# An antibody Fv against a YlxR family protein

One helical lysine stands out at this site on the YlxR family protein from Candidatus Binatus sp. In the starting complex it hydrogen-bonds with two heavy-chain loops and lies against a phenylalanine from each.

Target sequence: MRRARRSRKNPRRPPPPKMREKNSIHRPQRTCVGCRAQDAKAAMIRIAVVNGHVEVDFEARRKGRGGYLHPTLECVERFVVSKVKEFKALRRKIERPERDRIAAAMKLRLDRNLKVE

Starting Fv: VH: QVQLVESGGGVVRPGRSLRLSCAASGFVFFFYPMNWVRQAPGKGLEWVAYIDHFGIEIYYRDSVKGRFTISRDDSKNTLYLQMNSLRTEDTAVYYCARLVSYWDRGGELLRYLDVWGLGTTVTVSS VL: DIVMTQSPLSLSVTPGEPASISCRSSQSLVDSKGNNFLDWYLQKPGHSPQLLIYLASNRFSGVPDRFSGSGSGTEYTLKISRVEAEDVGVYYCMQSFQHRLTFGQGTKLEIK

Here is the predicted structure of the unmutated complex.
């Protein structure tokens, strides 16, 4: 049952309430670096450090530490404009230009959420 | 904080050109369609131009088509309006405005102009 | 272009009393999913416009609940249940059904 609702009246909505303790089989959980809510890894896109730079890891195949980000405009935007200095999952600071590049890499995945017909 | 700041207005004679700029901060600029809206002294709001988030779909009000060019530089988080062949009828305060236009995580549509700049004044007089 | 027609164009209200502003469009603003692409904006004296209501009936964040929007198709209404001094300004309806946005003429609200 879905218990949390996000206000649809402001793009800078507060984070959704926790949606936890579903049935049964282990579904690895991670915190979205954008909205700061926990969710299944399968619901998110991995970002990882590759050769000293943070990149989107679409296939989740890169070795090393990874962060997770919902593939939605709201979560990507919260990540980009975040005032958080260091991201625990990646154990490093991610500066605004690097976050902008991550958002650009994800833009085509978000495209159908940005269109109105 | 989400902010739009226009600049480049001024006083010019008819037939001259001006370039308006709108600096965006506090949000991911290239996610949003952008608009110019103007307001002549003592008059109502009048939409001028639209540019989509890719810079591909562009629309103008008929009275400025061929004279004004809207553009965006996503690397500088800046929206532009090049205004050529200015007429006295173009005298107005010019606002840039962000269009929110997408489906949220819950599948609900959001579509509105939520962030407006303070405006920059263009006066075209002989 | 879609023509937006507001009425009245001017409104003088005693503080604490209700106000109602109408907006009519020259064509339907409803999409196939039932969304009504009609917004309401307030421009306070000396300020840029601010969003009040989007998609006909949704209050934008921070807008007092004395503001409400209703309507569908070609006819829409903004209501203020109890007008306060801070509500003075010009109210605009706007259609976003097309990329070519259009505004109503504006309704100036004043306090008696």
């Amino acid at each position: 049952m879905r218990r949390a609702r996000r206000s649809r009246k402001n793009p800078r909505r507060p984070p959704p309430p926790k949606m936890r303790e579903k049935n049964s089989i282990h579904r690895p959980q991670r915190t979205c670096v954008g909205c700061r809510a926990q969710d299944a890894k399968a619901a998110m896109i991995r970002i990882a450090v590759v050769n000293g730079h943070v990149e989107v890891d679409f296939e989740a195949r890169r070795k090393g530490r990874g962060g997770y980000l919902h593939p939605t405009l709201e979560c990507v935007e919260r990540f980009v404009v975040s005032k958080v200095k260091e991201f625990k999952a990646l154990r490093r600071k991610i500066e605004r230009p690097e976050r902008d590049r991550i958002a650009a890499a994800m833009k085509l995945r978000l495209d159908r959420n940005l269109k109105v017909e | 904080q989400v902010q739009l700041v226009e600049s480049g207005g001024g006083v010019v004679r008819p037939g001259r050109s001006l370039r308006l700029s709108c600096a965006a901060s506090g949000f991911v600029f290239f996610f949003y369609p952008m608009n110019w809206v103007r307001q002549a002294p003592g008059k109502g709001l009048e939409w001028v131009a639209y540019i989509d988030h890719f810079g591909i779909e562009i629309y103008y009000r008929d009275s400025v088509k061929g004279r004004f060019t809207i553009s965006r530089d996503d690397s500088k988080n800046t929206l532009y309006l090049q205004m050529n062949s200015l007429r006295t009828e173009d005298t107005a305060v010019y606002y840039c405005a962000r269009l929110v236009s997408y489906w949220d995580r819950g599948g609900e549509l959001l579509r509105y102009l939520d962030v407006w700049g303070l405006g920059t004044t263009v006066t075209v007089s002989s | 272009d879609i023509v937006m027609t507001q009425s009245p164009l001017s409104l003088s209200v005693t503080p604490g009393e209700p106000a109602s502003i109408s907006c009519r469009s020259s064509q339907s603003l409803v999409d196939s999913k039932g969304n009504n692409f009609l917004d309401w904006y307030l421009q306070k004296p000396g300020h840029s416009p601010q969003l009040l209501i989007y998609l006909a009936s949704n209050r934008f964040s921070g807008v007092p609940d004395r503001f409400s929007g209703s309507g569908s198709g070609t006819e829409y209404t903004l209501k203020i249940s109890r007008v306060e001094a801070e509500d003075v300004g010009v109210y605009y309806c706007m259609q976003s059904f097309q990329h070519r946005l259009t505004f109503g003429q504006g309704t100036k609200l004043e306090i008696k």

All structures and binding changes here are computed predictions, not measurements. Numbering runs sequentially along each chain rather than by an antibody scheme.

The lysine is target K107, and its phenylalanine neighbors are heavy F30 and F54. Nearby, heavy V28, F31 and Y32 cover the helix carrying target L73, V76, E77 and V80, while CDR-H3 reaches the target's C-terminal tail.

## CDR-H3 and the target's tail

In step 1, heavy S101T probably impairs binding severely, going by the prediction. The serine only grazes target N113 and L114, yet with threonine the complex can no longer be placed reliably. The extra methyl may crowd the site or disturb the loop.

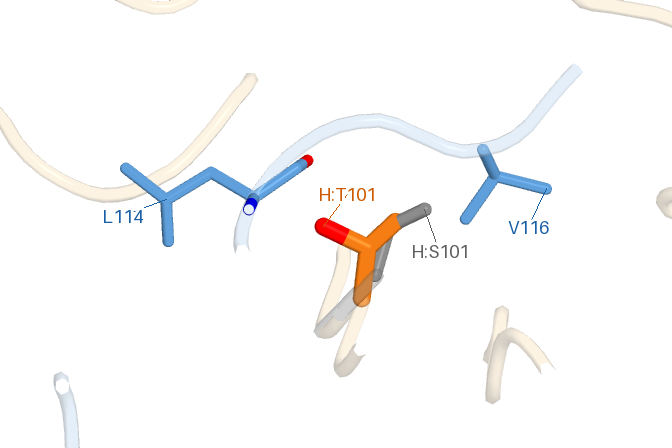
Heavy S101T laid onto the earlier pose near target L114 and V116, with the old side chain gray, the new one orange and target residues blue. In every panel, a dashed line is a polar contact in that particular model; the text follows the consensus of the predictions, so the two can differ.

In step 2, it seems from the model that the heavy F54E/V100M/Y102Q variant binds less strongly than the starting design. Heavy F54 had rested against target K107, L108 and D111, and heavy Y102 against target L73 and L114, while heavy V100 had no lasting contact. The new pose is uncertain. Losing two aromatic rings is a plausible cost, but no single swap can be blamed.

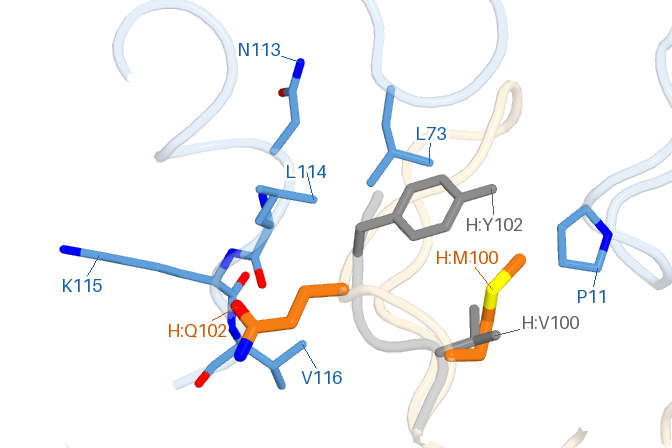
Heavy Y102Q and V100M laid onto the earlier pose, with target P11, L73 and N113 through V116.

For step 3, the modeled complex suggests that heavy W103T tightens binding relative to the start. The tryptophan lay against target V116, whereas the threonine just brushes target N113, and the Fv repositions. Shedding the bulky ring may let the rest of the interface settle better. This becomes the best design so far.

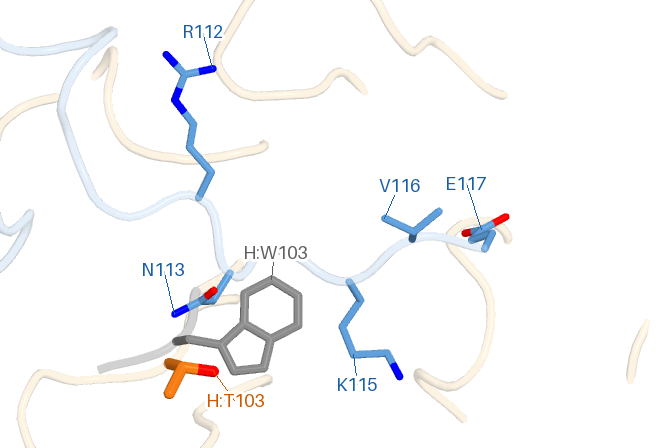
Heavy W103T beside target N113, K115 and V116.

After heavy T103V in step 4, the predicted affinity is about the same. A glancing contact with target N113 gives way to one with target L114, the pose moves, and light F37 meets target V116. Valine is close to threonine in shape, so the hydroxyl appears dispensable. The design keeps threonine.

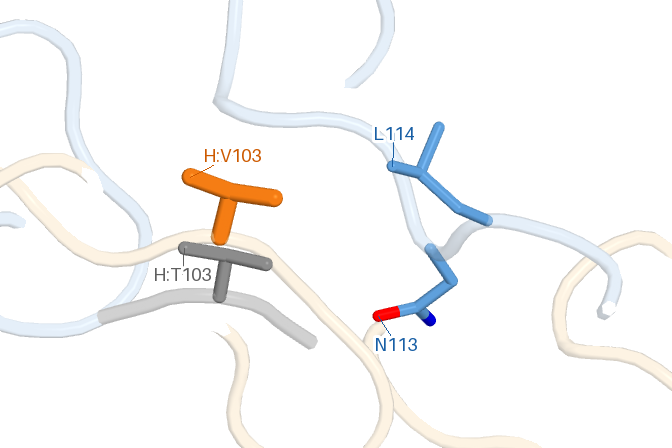
Heavy T103V beside target N113 and L114.

## The heavy loops along the helices

With heavy V28K/F31A/S101F in step 5, the binder is expected to hold the target far less firmly. Heavy V28 had a backbone hydrogen bond to target E77 and lay against E77 and V80. Heavy F31 covered target L73, V76 and L110, and heavy S101 skimmed target L114 and K115. No dependable pose emerges. Uncovering a hydrophobic patch, adding charge beside it and enlarging the serine could each contribute.

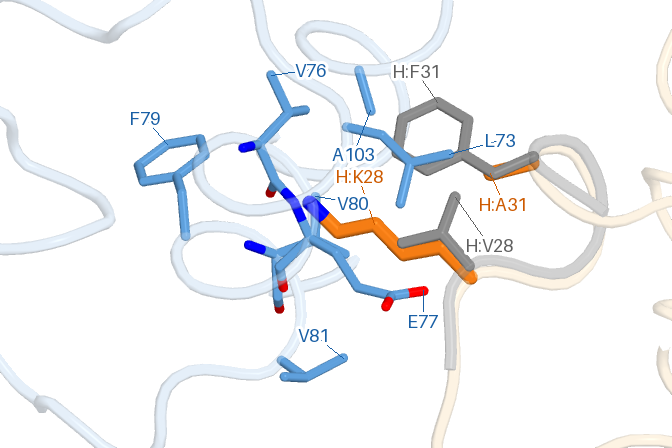
Heavy F31A and V28K laid onto the earlier pose, with target L73, V76, E77 and V80.

Upon heavy F31Y in step 6, the complex is predicted to form much less readily. The phenylalanine sat among target L73, V76 and L110, and the tyrosine variant has no trustworthy placement. A likely reason is that the hydroxyl lengthens the side chain and brings a polar group into a greasy recess.

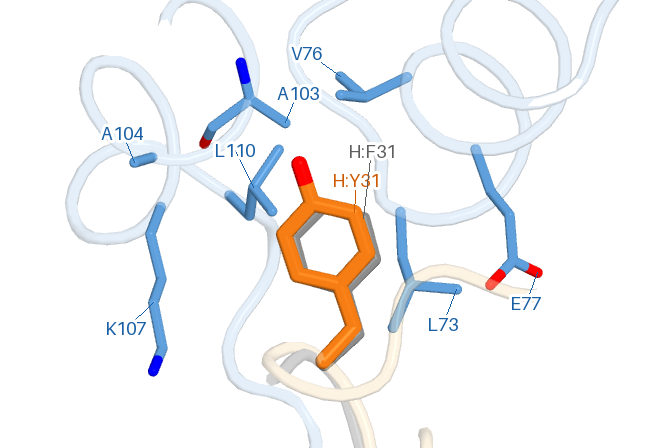
Heavy F31Y laid onto the earlier pose among target L73, V76, K107 and L110.

In step 7, heavy S101I probably weakens binding greatly, as modeled. Serine's faint contacts with target L114 and K115 give way to an unresolved pose. Although a leucine is nearby, a larger hydrophobic side chain apparently cannot take advantage of it.

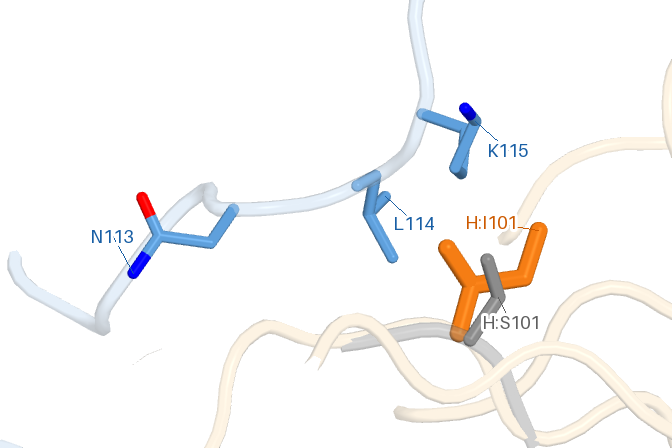
Heavy S101I laid onto the earlier pose near target N113, L114 and K115.

Step 8 repeats heavy S101T, now alongside heavy T103, and it seems from the prediction that this variant binds far less strongly than the best design so far. Where serine grazed target L114 and K115, threonine again yields no reliable arrangement. Removing the nearby tryptophan has evidently not made this position more tolerant.

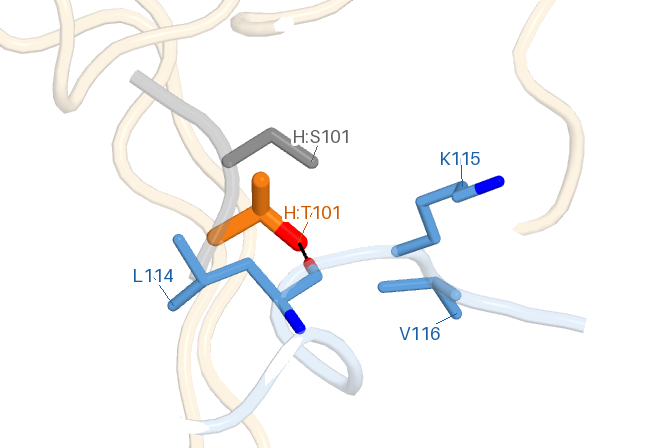
Heavy S101T with target L114, K115 and V116.

For step 9, the model suggests that heavy V28L loosens binding sharply. Valine fits against target E77 and V80 and makes a backbone hydrogen bond to E77, while leucine's contacts cannot be assigned. Both are hydrophobic, which points to shape: the longer side chain may push the backbone away from its partner.

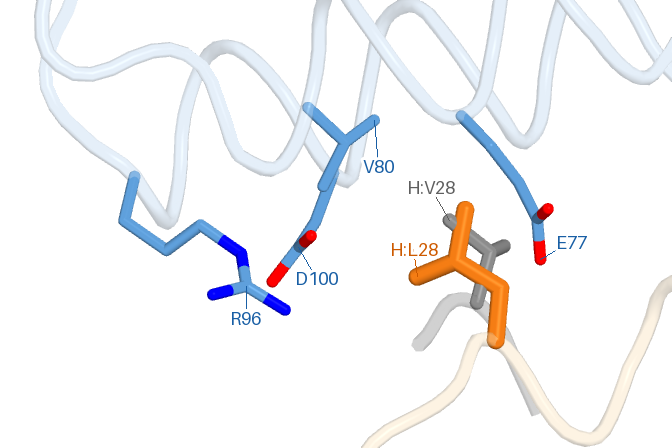
Heavy V28L with target E77, V80, R96 and D100.

After heavy S101D in step 10, the computed affinity is far lower. Serine lay at the edge of target L114 and K115, and although aspartate could in principle pair with that lysine, no convincing pose forms. Polar, hydrophobic and charged replacements all fare badly, suggesting that serine's small size is what matters.

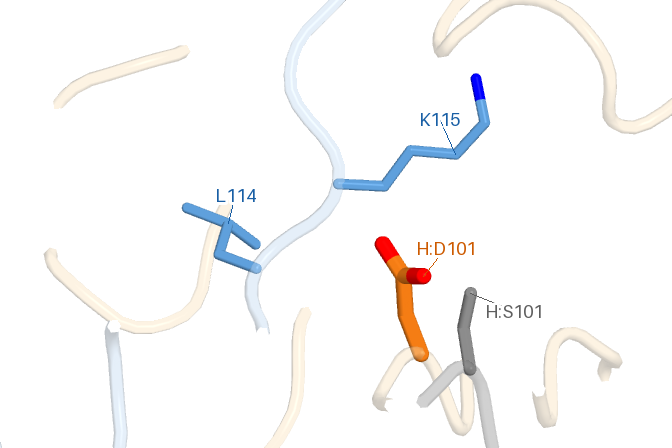
Heavy S101D beside target L114 and K115.

With heavy H53L in step 11, the binder is predicted to grip the target less firmly. Histidine had a backbone hydrogen bond to target K107 and leaned on target L114. The leucine variant's placement is too uncertain for contacts to explain the loss. Heavy W103T remains the only swap carried forward.

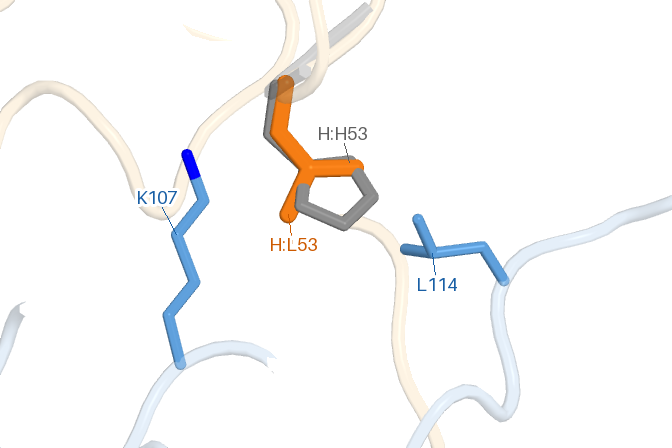
Heavy H53L laid onto the earlier pose near target K107 and L114.

Upon heavy F31L in step 12, the complex is expected to form more readily. Leucine keeps target L73 and V76, gives up L110, and picks up E77 and K107. The Fv shifts, bringing heavy F30 onto target D100 and heavy Y32 onto target L73. A smaller side chain that is still nonpolar may let CDR-H1 seat more closely across both helices. This swap joins heavy W103T in the best design so far.

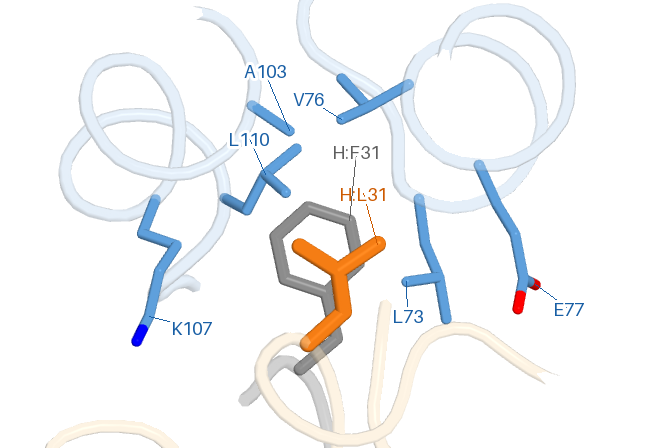
Heavy F31L among target L73, V76, E77, K107 and L110.

## The rim and the central patch

In step 13, heavy F27H/Y50W with light F37I probably impairs binding, by the model's estimate. Heavy position 27 still just grazes target E77, and heavy position 50 loses its slight touch on target L114. In the altered pose, light I37 reaches target V116, where the phenylalanine had no stable contact, and heavy D74 gains a salt bridge to target K107. These contacts do not readily explain the decline.

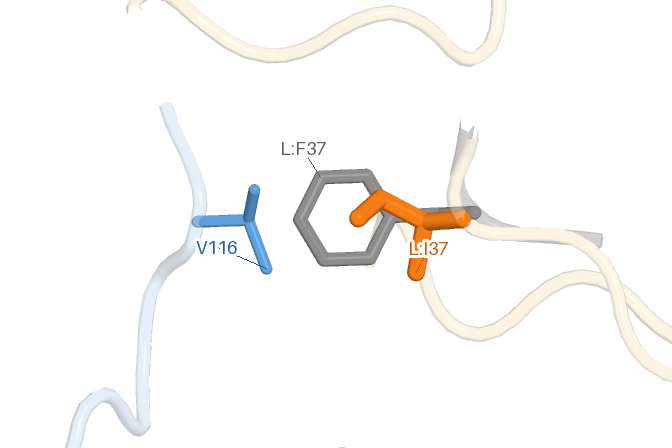
Light F37I near target V116, with the old binder laid onto the new pose.

In step 14, the heavy L31I/Y50M/F54M variant appears in the model to bind far less strongly than the best design so far. Heavy L31 had contacted target L73, V76, E77 and K107, heavy F54 covered target K107, L108 and D111, and heavy Y50 brushed target L114. No clear pose survives. Isoleucine's different branching or the loss of a flat ring could spoil the fit, but the effects cannot be separated.

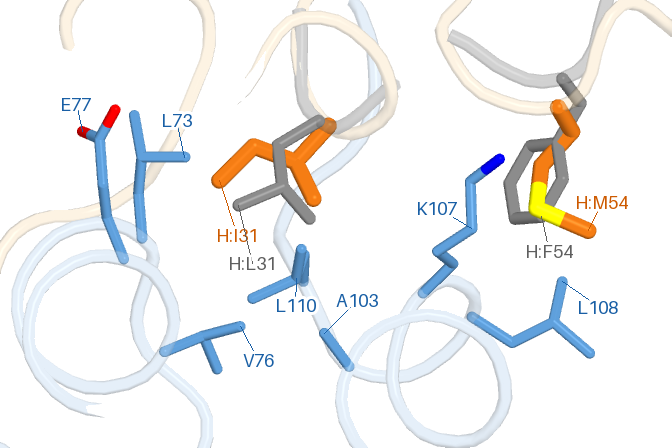
Heavy L31I and F54M with target L73, V76, E77, K107 and L108.

## Around target L73, K107 and L114

For step 15, the modeled complex suggests that heavy Y102D loosens binding. Tyrosine rested on target L73. Aspartate touches both target T72 and L73 and hydrogen-bonds to the L73 backbone, as suits a carboxylate near the start of a helix. The pose moves, however. Heavy H53 gains a hydrogen bond to target D111, but heavy F30 and H53 both lose their backbone bonds to target K107, and F30 loses its packing there. Those losses may outweigh the gains, and the tyrosine stays.

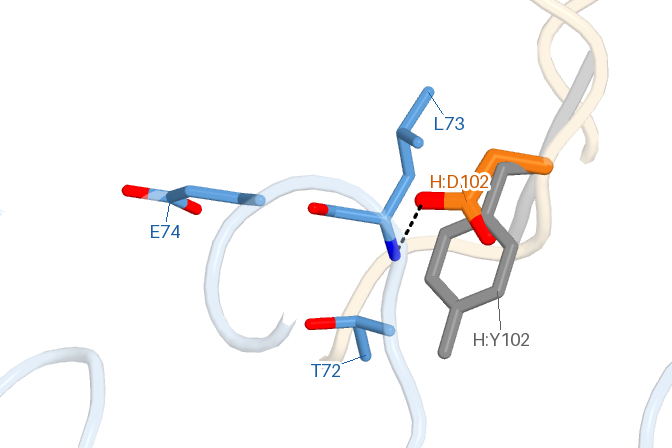
Heavy Y102D near target T72, L73 and E74, with the old binder laid onto the new pose.

After heavy H53P/Y102D with light D31H in step 16, the predicted affinity is much higher. Heavy D102 again adds target T72 and the L73 backbone bond to tyrosine's lone contact. Heavy P53 lies against target K107, giving up histidine's backbone bond there and its contacts with target D111 and L114. Light H31 hydrogen-bonds to the backbone of target L114, where aspartate had no steady partner.

Elsewhere, heavy F30 lets go of target K107, but heavy S101 now makes a backbone hydrogen bond to that lysine. Heavy L31 gains target A103, and heavy F54 gains target A104. Since heavy Y102D alone is unfavorable, one or both accompanying swaps must matter, perhaps through a stiffer CDR-H2 or a better anchored target tail. All three are kept.

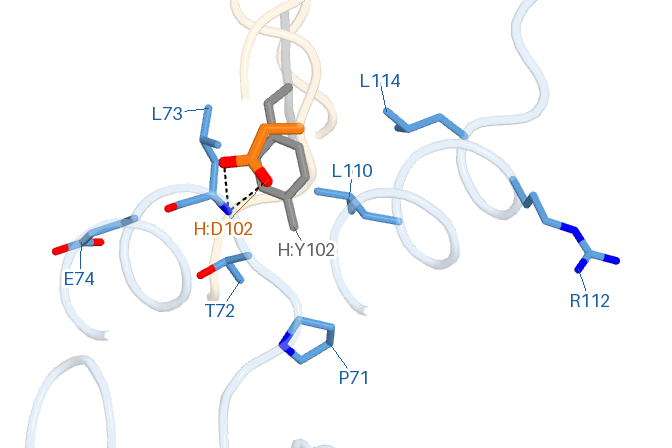
Heavy Y102D with target P71, T72, L73 and E74.

## The whole interface

The best design overall carries heavy F31L/H53P/Y102D/W103T and light D31H. It has a confidently modeled interface and is predicted to bind far better than the start.

Final Fv: VH: QVQLVESGGGVVRPGRSLRLSCAASGFVFFLYPMNWVRQAPGKGLEWVAYIDPFGIEIYYRDSVKGRFTISRDDSKNTLYLQMNSLRTEDTAVYYCARLVSDTDRGGELLRYLDVWGLGTTVTVSS VL: DIVMTQSPLSLSVTPGEPASISCRSSQSLVHSKGNNFLDWYLQKPGHSPQLLIYLASNRFSGVPDRFSGSGSGTEYTLKISRVEAEDVGVYYCMQSFQHRLTFGQGTKLEIK

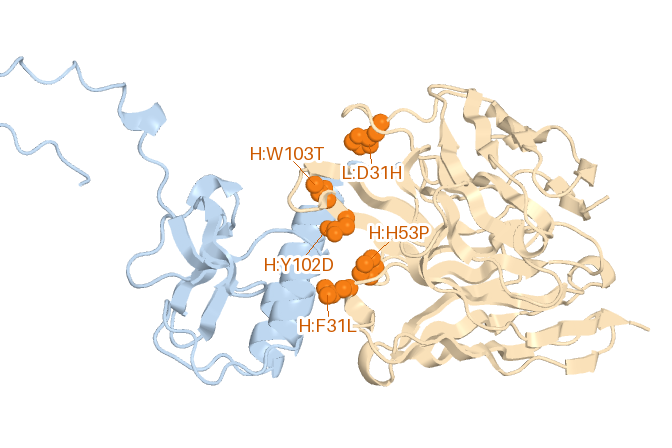
The final complex, with the target pale blue, the binder pale orange and side chains that differ from the start as orange spheres.

The predictions favor closely fitted nonpolar side chains across the target's helices: valine at heavy 28 against target E77 and V80, leucine at heavy 31 against target L73 and V76, and phenylalanines at heavy 30 and 54 along target D100 to L108. Polar contacts surround this patch, with heavy Y32 bonding to target E77, heavy R105 pairing with target D39, and light H99 bonding to target E117.

In CDR-H3, they favor serine at heavy 101 and a compact threonine or valine at heavy 103. Aspartate at heavy 102 is favored only as part of the set with proline at heavy 53 and histidine at light 31. They argue against enlarging heavy S101, and against leucine at heavy 28 or 53, tyrosine at heavy 31 and tryptophan at heavy 103. On this surface, a single added methyl or hydroxyl can carry a large predicted cost.